Interviewer: The target is a nuclear transport factor 2 family protein from a Planococcus species, and the binder is a 74-residue helical minibinder.

Target: MAIMKTRDFFEQVNQAFLDNDTSFIKENVTEDVVWTMAGEGVIRGKTAFVEFMEKMGMGDDRDGTLTIDNIITEGPQTAVIGKMTGTMEGTMKTYLYCDIYLLDEQQNGKIKELTSFVTEMKE

Starting binder: SRQERFERIIDIMREVLREHGGKLGMYEVLRLLNHISKVLARDGSGNPDRLDEADEELVRDAVREFIADKRARQ

Folding the sequences together gives this model.
């Protein structure tokens, strides 16, 4: 009997990132969480994760849209796949994203690892 | 190191945001990082572990341009 998170949970995580809801993040990640931004870098620990959000993001991301197109779960890992849009260099662009969550069953399904992939879609 | 390079990019982004009073959502940060990586690959030194002074100016310019474009659309 594995801890399963629903689409609604991952919608809530996405909304927390849009709103910079650090309280939701604090409640739903482990103390030793690791956030890997693939090809870019790594943020380790809940304190650093929250601090990153506070330093960079306490803003309103209203430039575009964010959707979940598919969710694929294998054991304790869930891949959330979707698209986001936003303006870059004066042009609205579409990006494909994949966020891969590793949930910690011992901590009631808190996020232990997050790996984020983002790539611009060709027209 | 590659991680030190990343942390420097984040520091520069923070510096420019403070200077210009800008705010970014987390998905804007991810998109901007993606763009900065492309700019550095195209025009930068090519060093995967460090930013030289010209690289840092490329990063600052990309962030400044992003903030300016965002304000023009609000």
């Amino acid at each position: 009997m594995a801890i399963m998170k629903t689409r609604d949970f991952f919608e809530q995580v996405n909304q927390a990132f849009l709103d910079n809801d650090t309280s939701f993040i604090k409640e739903n990640v482990t103390e030793d969480v690791v956030w890997t931004m693939a090809g870019e870098g790594v943020i380790r620990g809940k304190t650093a994760f929250v601090e990153f959000m506070e330093k960079m993001g306490m803003g309103d991301d209203r430039d575009g849209t964010l959707t979940i197109d598919n969710i694929i779960t294998e054991g304790p890992q869930t891949a959330v796949i979707g698209k986001m849009t936003g303006t870059m260099e004066g042009t609205m662009k579409t990006y494909l994203y994949c966020d891969i969550y590793l949930l910690d069953e011992q901590q009631n399904g808190k996020i232990k690892e997050l790996t984020s992939f983002v790539t611009e879609m060709k027209e | 190191s590659r991680q030190e390079r990343f942390e420097r990019i984040i520091d520069i982004m923070r510096e420019v945001l403070r200077e210009h009073g800008g705010k970014l959502g987390m998905y804007e940060v991810l998109r901007l990082l993606n763009h900065i990586s492309k700019v550095l690959a195209r025009d930068g030194s090519g060093n995967p572990d460090r930013l030289d002074e010209a690289d840092e100016e490329l990063v600052r310019d990309a962030v400044r341009e992003f903030i300016a474009d965002k304000r023009a659309r609000q």

What is the site like?

Designer: Target helices and strands supply hydrophobic residues such as F17, M37, F52 and M84, alongside the acidic E40, D61 and D99. Loops around M56 and E89 complete the site. All structures and binding effects here come from prediction, not measurement.

Interviewer: The first trial is E4->A/I10->V/R14->F, in binder helix 1. E4 has no steady contact, I10 touches target F52 and M56, and R14 lies against target K55. Is the binder predicted to become less sticky?

Designer: No, it is predicted to be stickier. V10 keeps F52, and F14 covers target F52, K55 and M56. Replacing a repelling positive charge with a hydrophobic ring probably helps, though no change is isolated. This becomes the parent sequence.

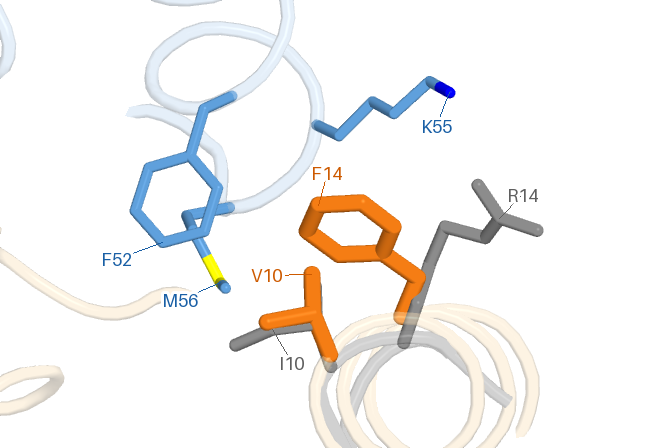
R14->F and I10->V beside target F52, K55 and M56, with old side chains gray, new ones orange and target residues blue. In every panel, a dashed line is a polar contact in that particular model; a bond that most other predictions lack is treated as absent in the text.

Interviewer: In helix 2, E28 sits against the like-charged target D61. Does E28->L leave predicted affinity intact?

Designer: No, it drops sharply, so the parent sequence stays. L28 reaches target D61, M88 and Y95, but binder M13, L17 and L24 lose their contacts with target M56. A hydrophobic side chain here may pull the binder away from that loop.

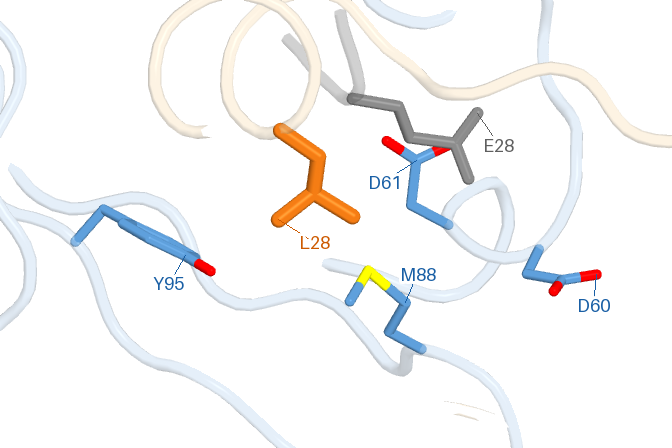
E28->L with target D60, D61, M88 and Y95.

Interviewer: Loop residue K23 touches target G57. In helix 2, L33 touches target E40 and N34 hydrogen-bonds to the backbone of V118. Does K23->I/L33->P/N34->D gain or lose affinity?

Designer: It loses heavily in the prediction and is discarded. The binder cannot be placed reliably, so its contacts are unknown. Proline within a helix is a natural suspect, but the other changes could contribute.

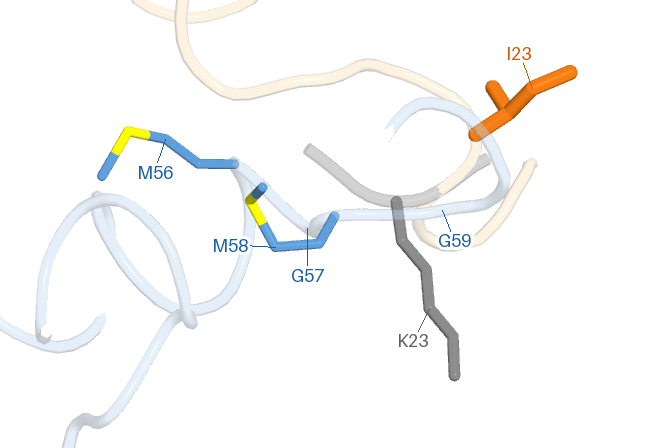
K23->I near target M56, G57, M58 and G59.

Interviewer: Next is M26->K/D52->N. M26, in helix 2, nestles among target F17, W35, F52, M53 and M56, while loop residue D52 has no steady contact. Does the binder become less sticky?

Designer: No, the model makes it stickier. K26 keeps target F17 and W35 and forms a salt bridge with D99. Lysine's carbon chain can line a hydrophobic pocket while its tip reaches an acid, a plausible explanation, although N52, still without contacts, may contribute. Both changes enter the parent sequence.

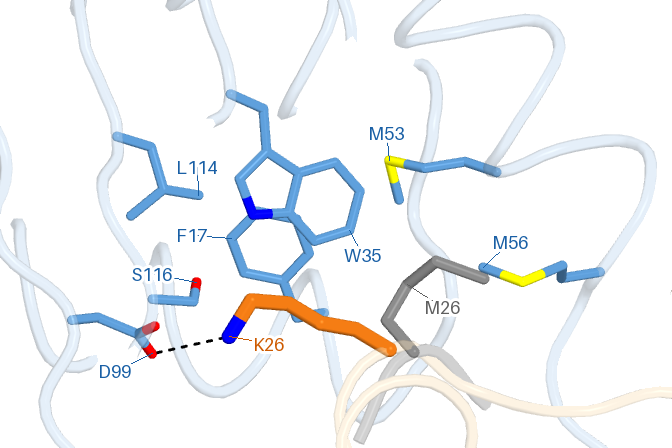
M26->K among target F17, W35, M53, M56 and D99.

Interviewer: F6, in helix 1, rests on target M37, E40, G41 and I43, and the terminal Q74 grazes target D61. Does F6->Y/Q74->H leave affinity intact?

Designer: No, predicted affinity drops, and neither is kept. H74 meets D61, but Y6 loses M37 and I43. The added hydroxyl may suit that hydrophobic patch poorly, though this trial cannot separate the changes.

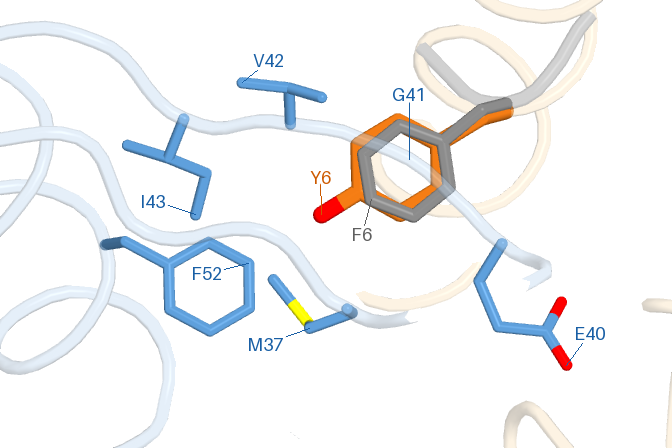
F6->Y with target M37, E40, G41 and I43.

Interviewer: In helix 2, E28 now brushes target D63, and K38 brushes target E120. Tell me whether E28->D/K38->S gains or loses affinity.

Designer: Neither; computed affinity is about the same, and the parent sequence stands. D28 skims target D61, and S38 has no steady partner. These marginal contacts seem to contribute little.

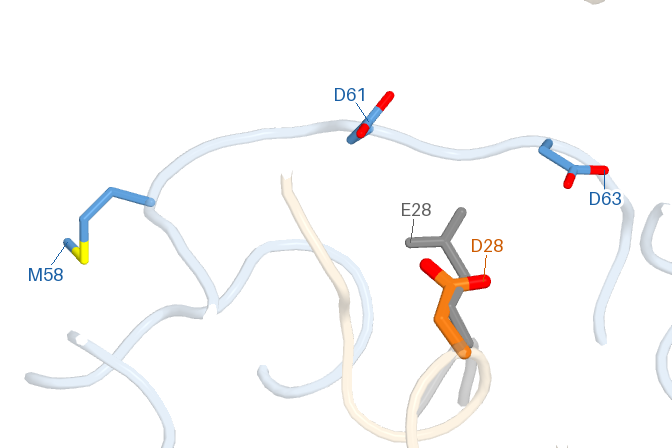
E28->D near target M58, D61 and D63.

Interviewer: E65, in helix 3, lies against target E89, another acid. With E65->R, is the binder less sticky?

Designer: No, it is predicted to be about equally sticky, so the change is not adopted. R65 forms a salt bridge with E89, but water may screen this pair enough that it adds little.

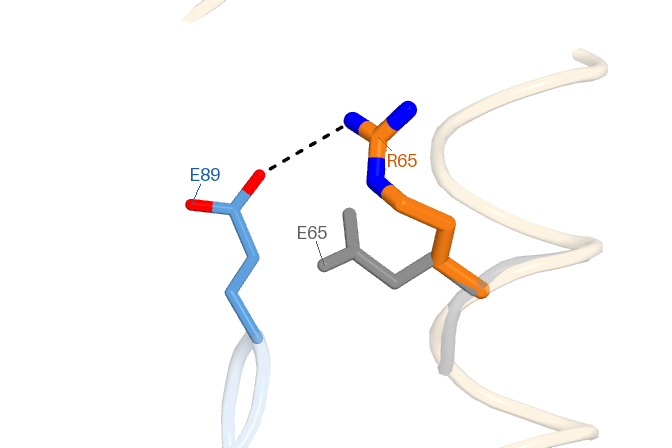
E65->R beside target E89.

Interviewer: Back to F6, on target M37, E40, G41 and I43. Does F6->V leave affinity intact?

Designer: No, modelled affinity falls steeply, and F6 stays. V6 retains only E40 and G41, and binder S37 loses its hydrogen bond to target E40. Valine is probably too short to cover the patch, and it also favors helices less.

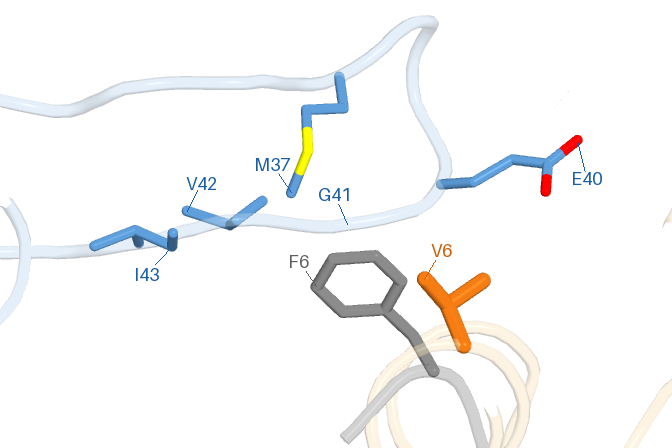
F6->V with target M37, E40, G41 and I43.

Interviewer: Loop residue L24 makes a backbone hydrogen bond with target M56, and R31, in helix 2, lies along target M84 and Y95. Does L24->R/R31->A gain or lose?

Designer: It loses predicted affinity and is set aside. R24 preserves the backbone bond, while A31 keeps Y95 but loses M84. Shortening residue 31 probably leaves a gap, though R24 may share the cost.

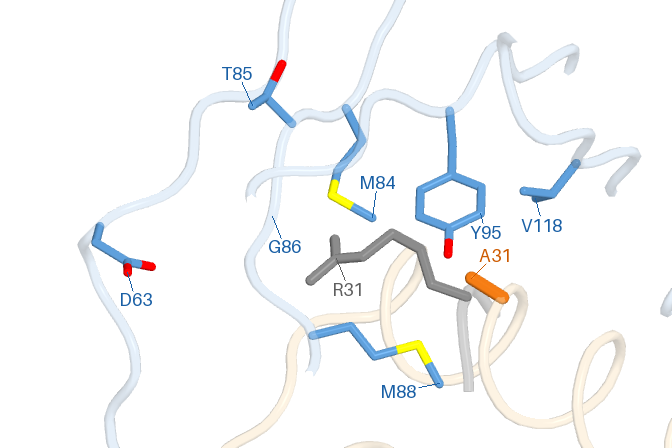
R31->A with target M84, G86, M88 and Y95.

Interviewer: Now F14->A/K26->M/Y27->G. F14 covers target F52, K55 and M56, and K26 touches F17 and W35 and pairs with D99. Its neighbor Y27 hydrogen-bonds to target N14 and contacts L18, L66, M84 and Y97. Is the binder less sticky?

Designer: No, it comes out about equally sticky in the prediction, and the parent sequence remains. A14 keeps only K55 and G27 makes just glancing contacts, but the binder shifts. M26 meets target F17, F52 and M53, and new backbone hydrogen bonds join M26 to F17 and L24 to G59. That different fit may offset the losses, so the old side chains could still matter in the original one.

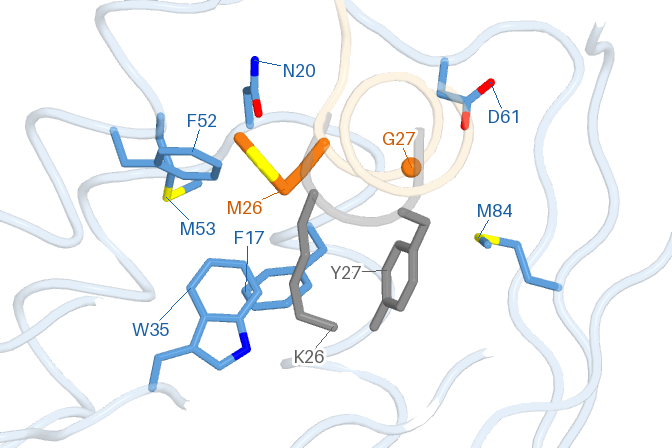
K26->M and Y27->G among target F17, F52, M53, D61 and M84.

Interviewer: With K26 again touching target F17, W35 and D99, and E28 brushing D63, does K26->R/E28->V leave affinity intact?

Designer: No, expected affinity drops a long way, and the pair is rejected. R26 keeps those partners and adds target N14 and M56, while V28 meets D61. Binder F6, Y27 and L33 each lose some contact. Arginine may crowd the pocket, or valine may repeat leucine's problem at 28.

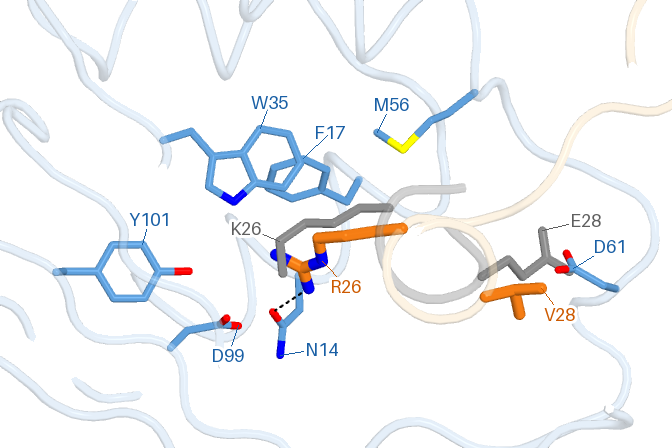
K26->R and E28->V with target N14, F17, W35, D61 and D99.

Interviewer: Does F6->M, replacing the ring over target M37, E40, G41 and I43, gain or lose affinity?

Designer: It loses a great deal in the model, so F6 remains. M6 touches M37, E40, G41 and V42, so reach alone does not explain the loss. A flexible chain may be a poor substitute for a flat, rigid ring.

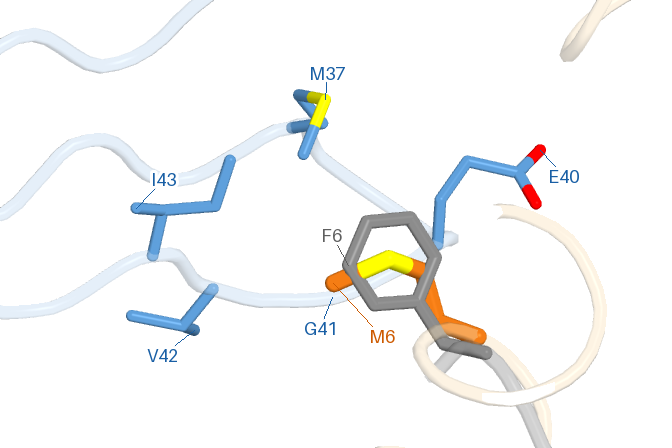
F6->M with target M37, E40, G41, V42 and I43.

Interviewer: Take E28->D/R31->M/D69->Y. E28 brushes target D63, and R31 lies along M84 and Y95. D69, in helix 3, touches target T87 and hydrogen-bonds to the backbone of E89 and G90. Is the binder less sticky?

Designer: No, predicted stickiness is much the same, and nothing is carried forward. D28 lies against D63, and Y69 rests on T87 and G90 without the hydrogen bonds. M31 keeps M84 and Y95 and adds T85 and G86, suggesting that length matters more than charge there.

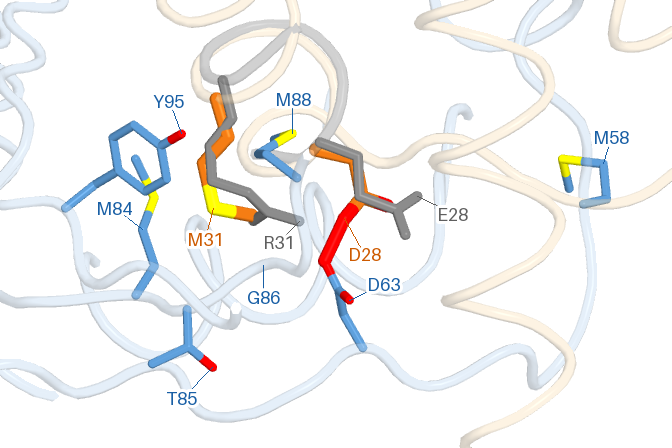
R31->M and E28->D with target D63, M84, T85, G86 and Y95.

Interviewer: Does F6->Y alone, at the patch formed by target M37, E40, G41 and I43, leave affinity intact?

Designer: No, computed affinity drops, and it is not kept. Y6 holds all but I43, and binder D69 loses its bond to target E89. Tyrosine is thus unfavorable without Q74->H, perhaps because its hydroxyl is costly to accommodate.

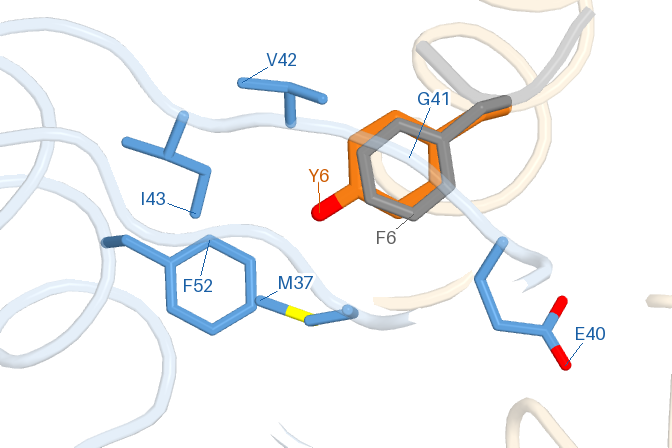
F6->Y with target M37, E40, G41, I43 and F52.

Interviewer: With F6 on that same patch and E28 grazing target D63, does F6->L/E28->D gain or lose?

Designer: It loses predicted affinity, so the parent sequence holds. L6 touches target M37, E40 and G41, and D28 approaches the like-charged D61. Since D28 is tolerated in other combinations, losing the ring is the likelier cause.

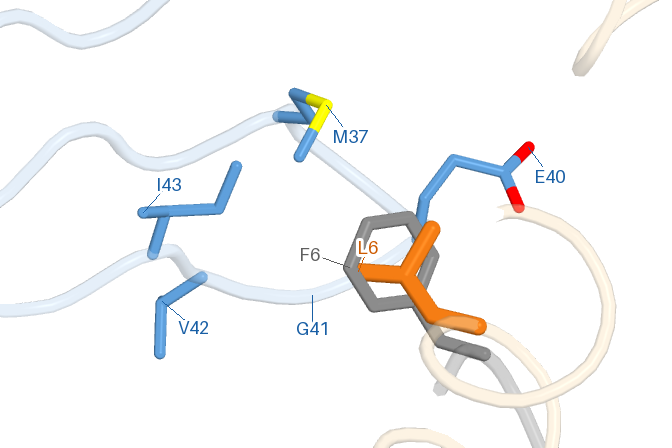
F6->L with target M37, E40, G41 and I43.

Interviewer: L24 bonds through its backbone to target M56, and S37, in helix 2, hydrogen-bonds to target E40. Is the L24->P/S37->R variant less sticky?

Designer: No, it is modelled as about equally sticky and is not adopted. P24 makes a backbone bond with G57 instead, and R37 forms a salt bridge with E40. Each seems to trade one polar contact for a comparable one.

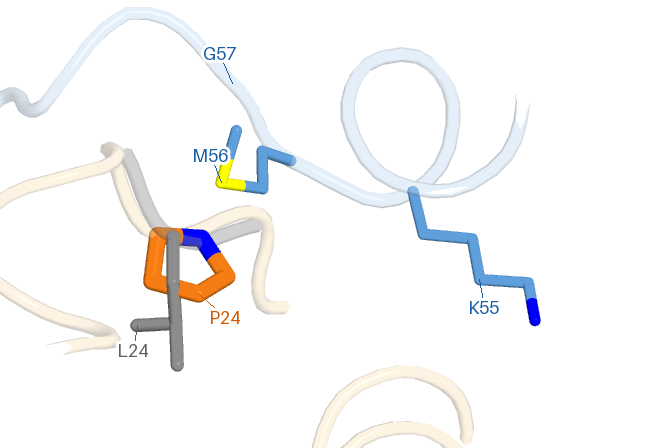
L24->P beside target K55, M56 and G57.

Interviewer: G22, in the loop before helix 2, has no steady target contact. Does G22->A leave affinity intact?

Designer: Predicted affinity actually increases, and A22 joins the parent sequence. It makes no steady contact either, but binder K23 and K26 now touch target M56, while L24 loses its bond there. The contacts give no clear explanation; alanine may stiffen the loop in a useful shape.

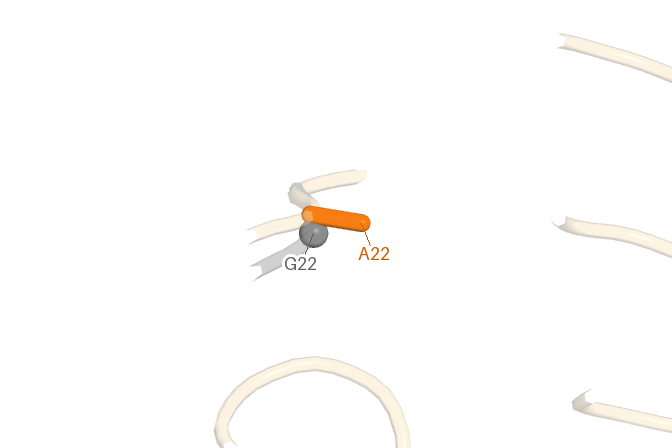
G22->A, with no target residue close enough to be drawn.

Interviewer: L33 now skims target M37 and E40, N34 hydrogen-bonds to E40 and touches V118, and E65 lies against E89. Does L33->I/N34->A/E65->Q gain or lose affinity?

Designer: Neither; predicted affinity is essentially unchanged, and the parent sequence stays. I33 rests on E40, while A34 and Q65 only graze their partners. Either those interactions matter little or small gains and losses cancel.

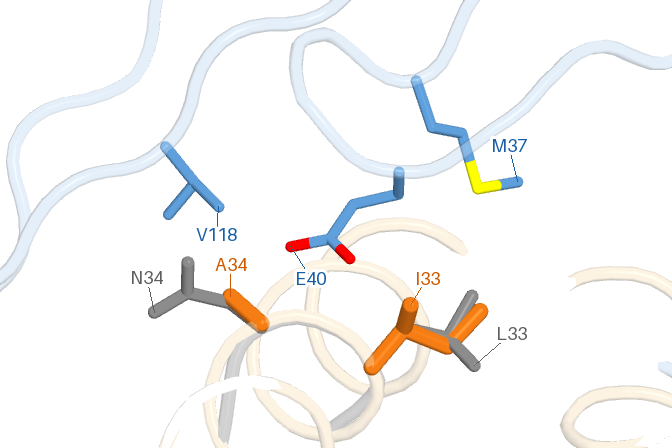
N34->A and L33->I with target M37, E40 and V118.

Interviewer: Which design is best overall?

Designer: The one carrying E4->A/I10->V/R14->F/G22->A/M26->K/D52->N. It is predicted to bind far better than the start, with a confidently modelled interface.

Final binder: SRQARFERIVDIMFEVLREHGAKLGKYEVLRLLNHISKVLARDGSGNPDRLNEADEELVRDAVREFIADKRARQ

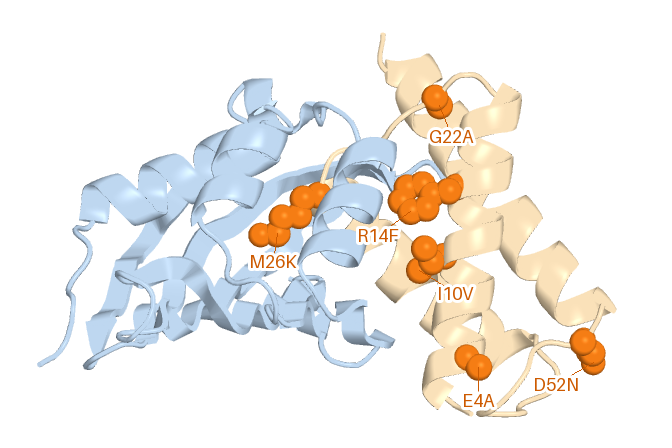
The final complex, with the target pale blue, the binder pale orange and side chains that differ from the start as orange spheres.

Interviewer: What does this target want from a binder?

Designer: The predictions favor phenylalanine at binder position 6, over target M37, E40 and G41, and hydrophobic residues at 10 and 14 against target F52. They favor alanine over glycine at 22 and a long side chain at 31, along target M84 and Y95. In the best design, K26 reaches past target F17 and W35 to D99, while Y27 combines hydrophobic contact with hydrogen bonds to N14 and D99. The support for those two and F14 is less firm, since a shifted fit does comparably without them.

The predictions argue against tyrosine or nonaromatic replacements at 6 and, more tentatively, against hydrophobic residues at 28, alanine at 31 and proline within helix 2. Extra salt bridges to target E40 or E89 bring no evident predicted gain.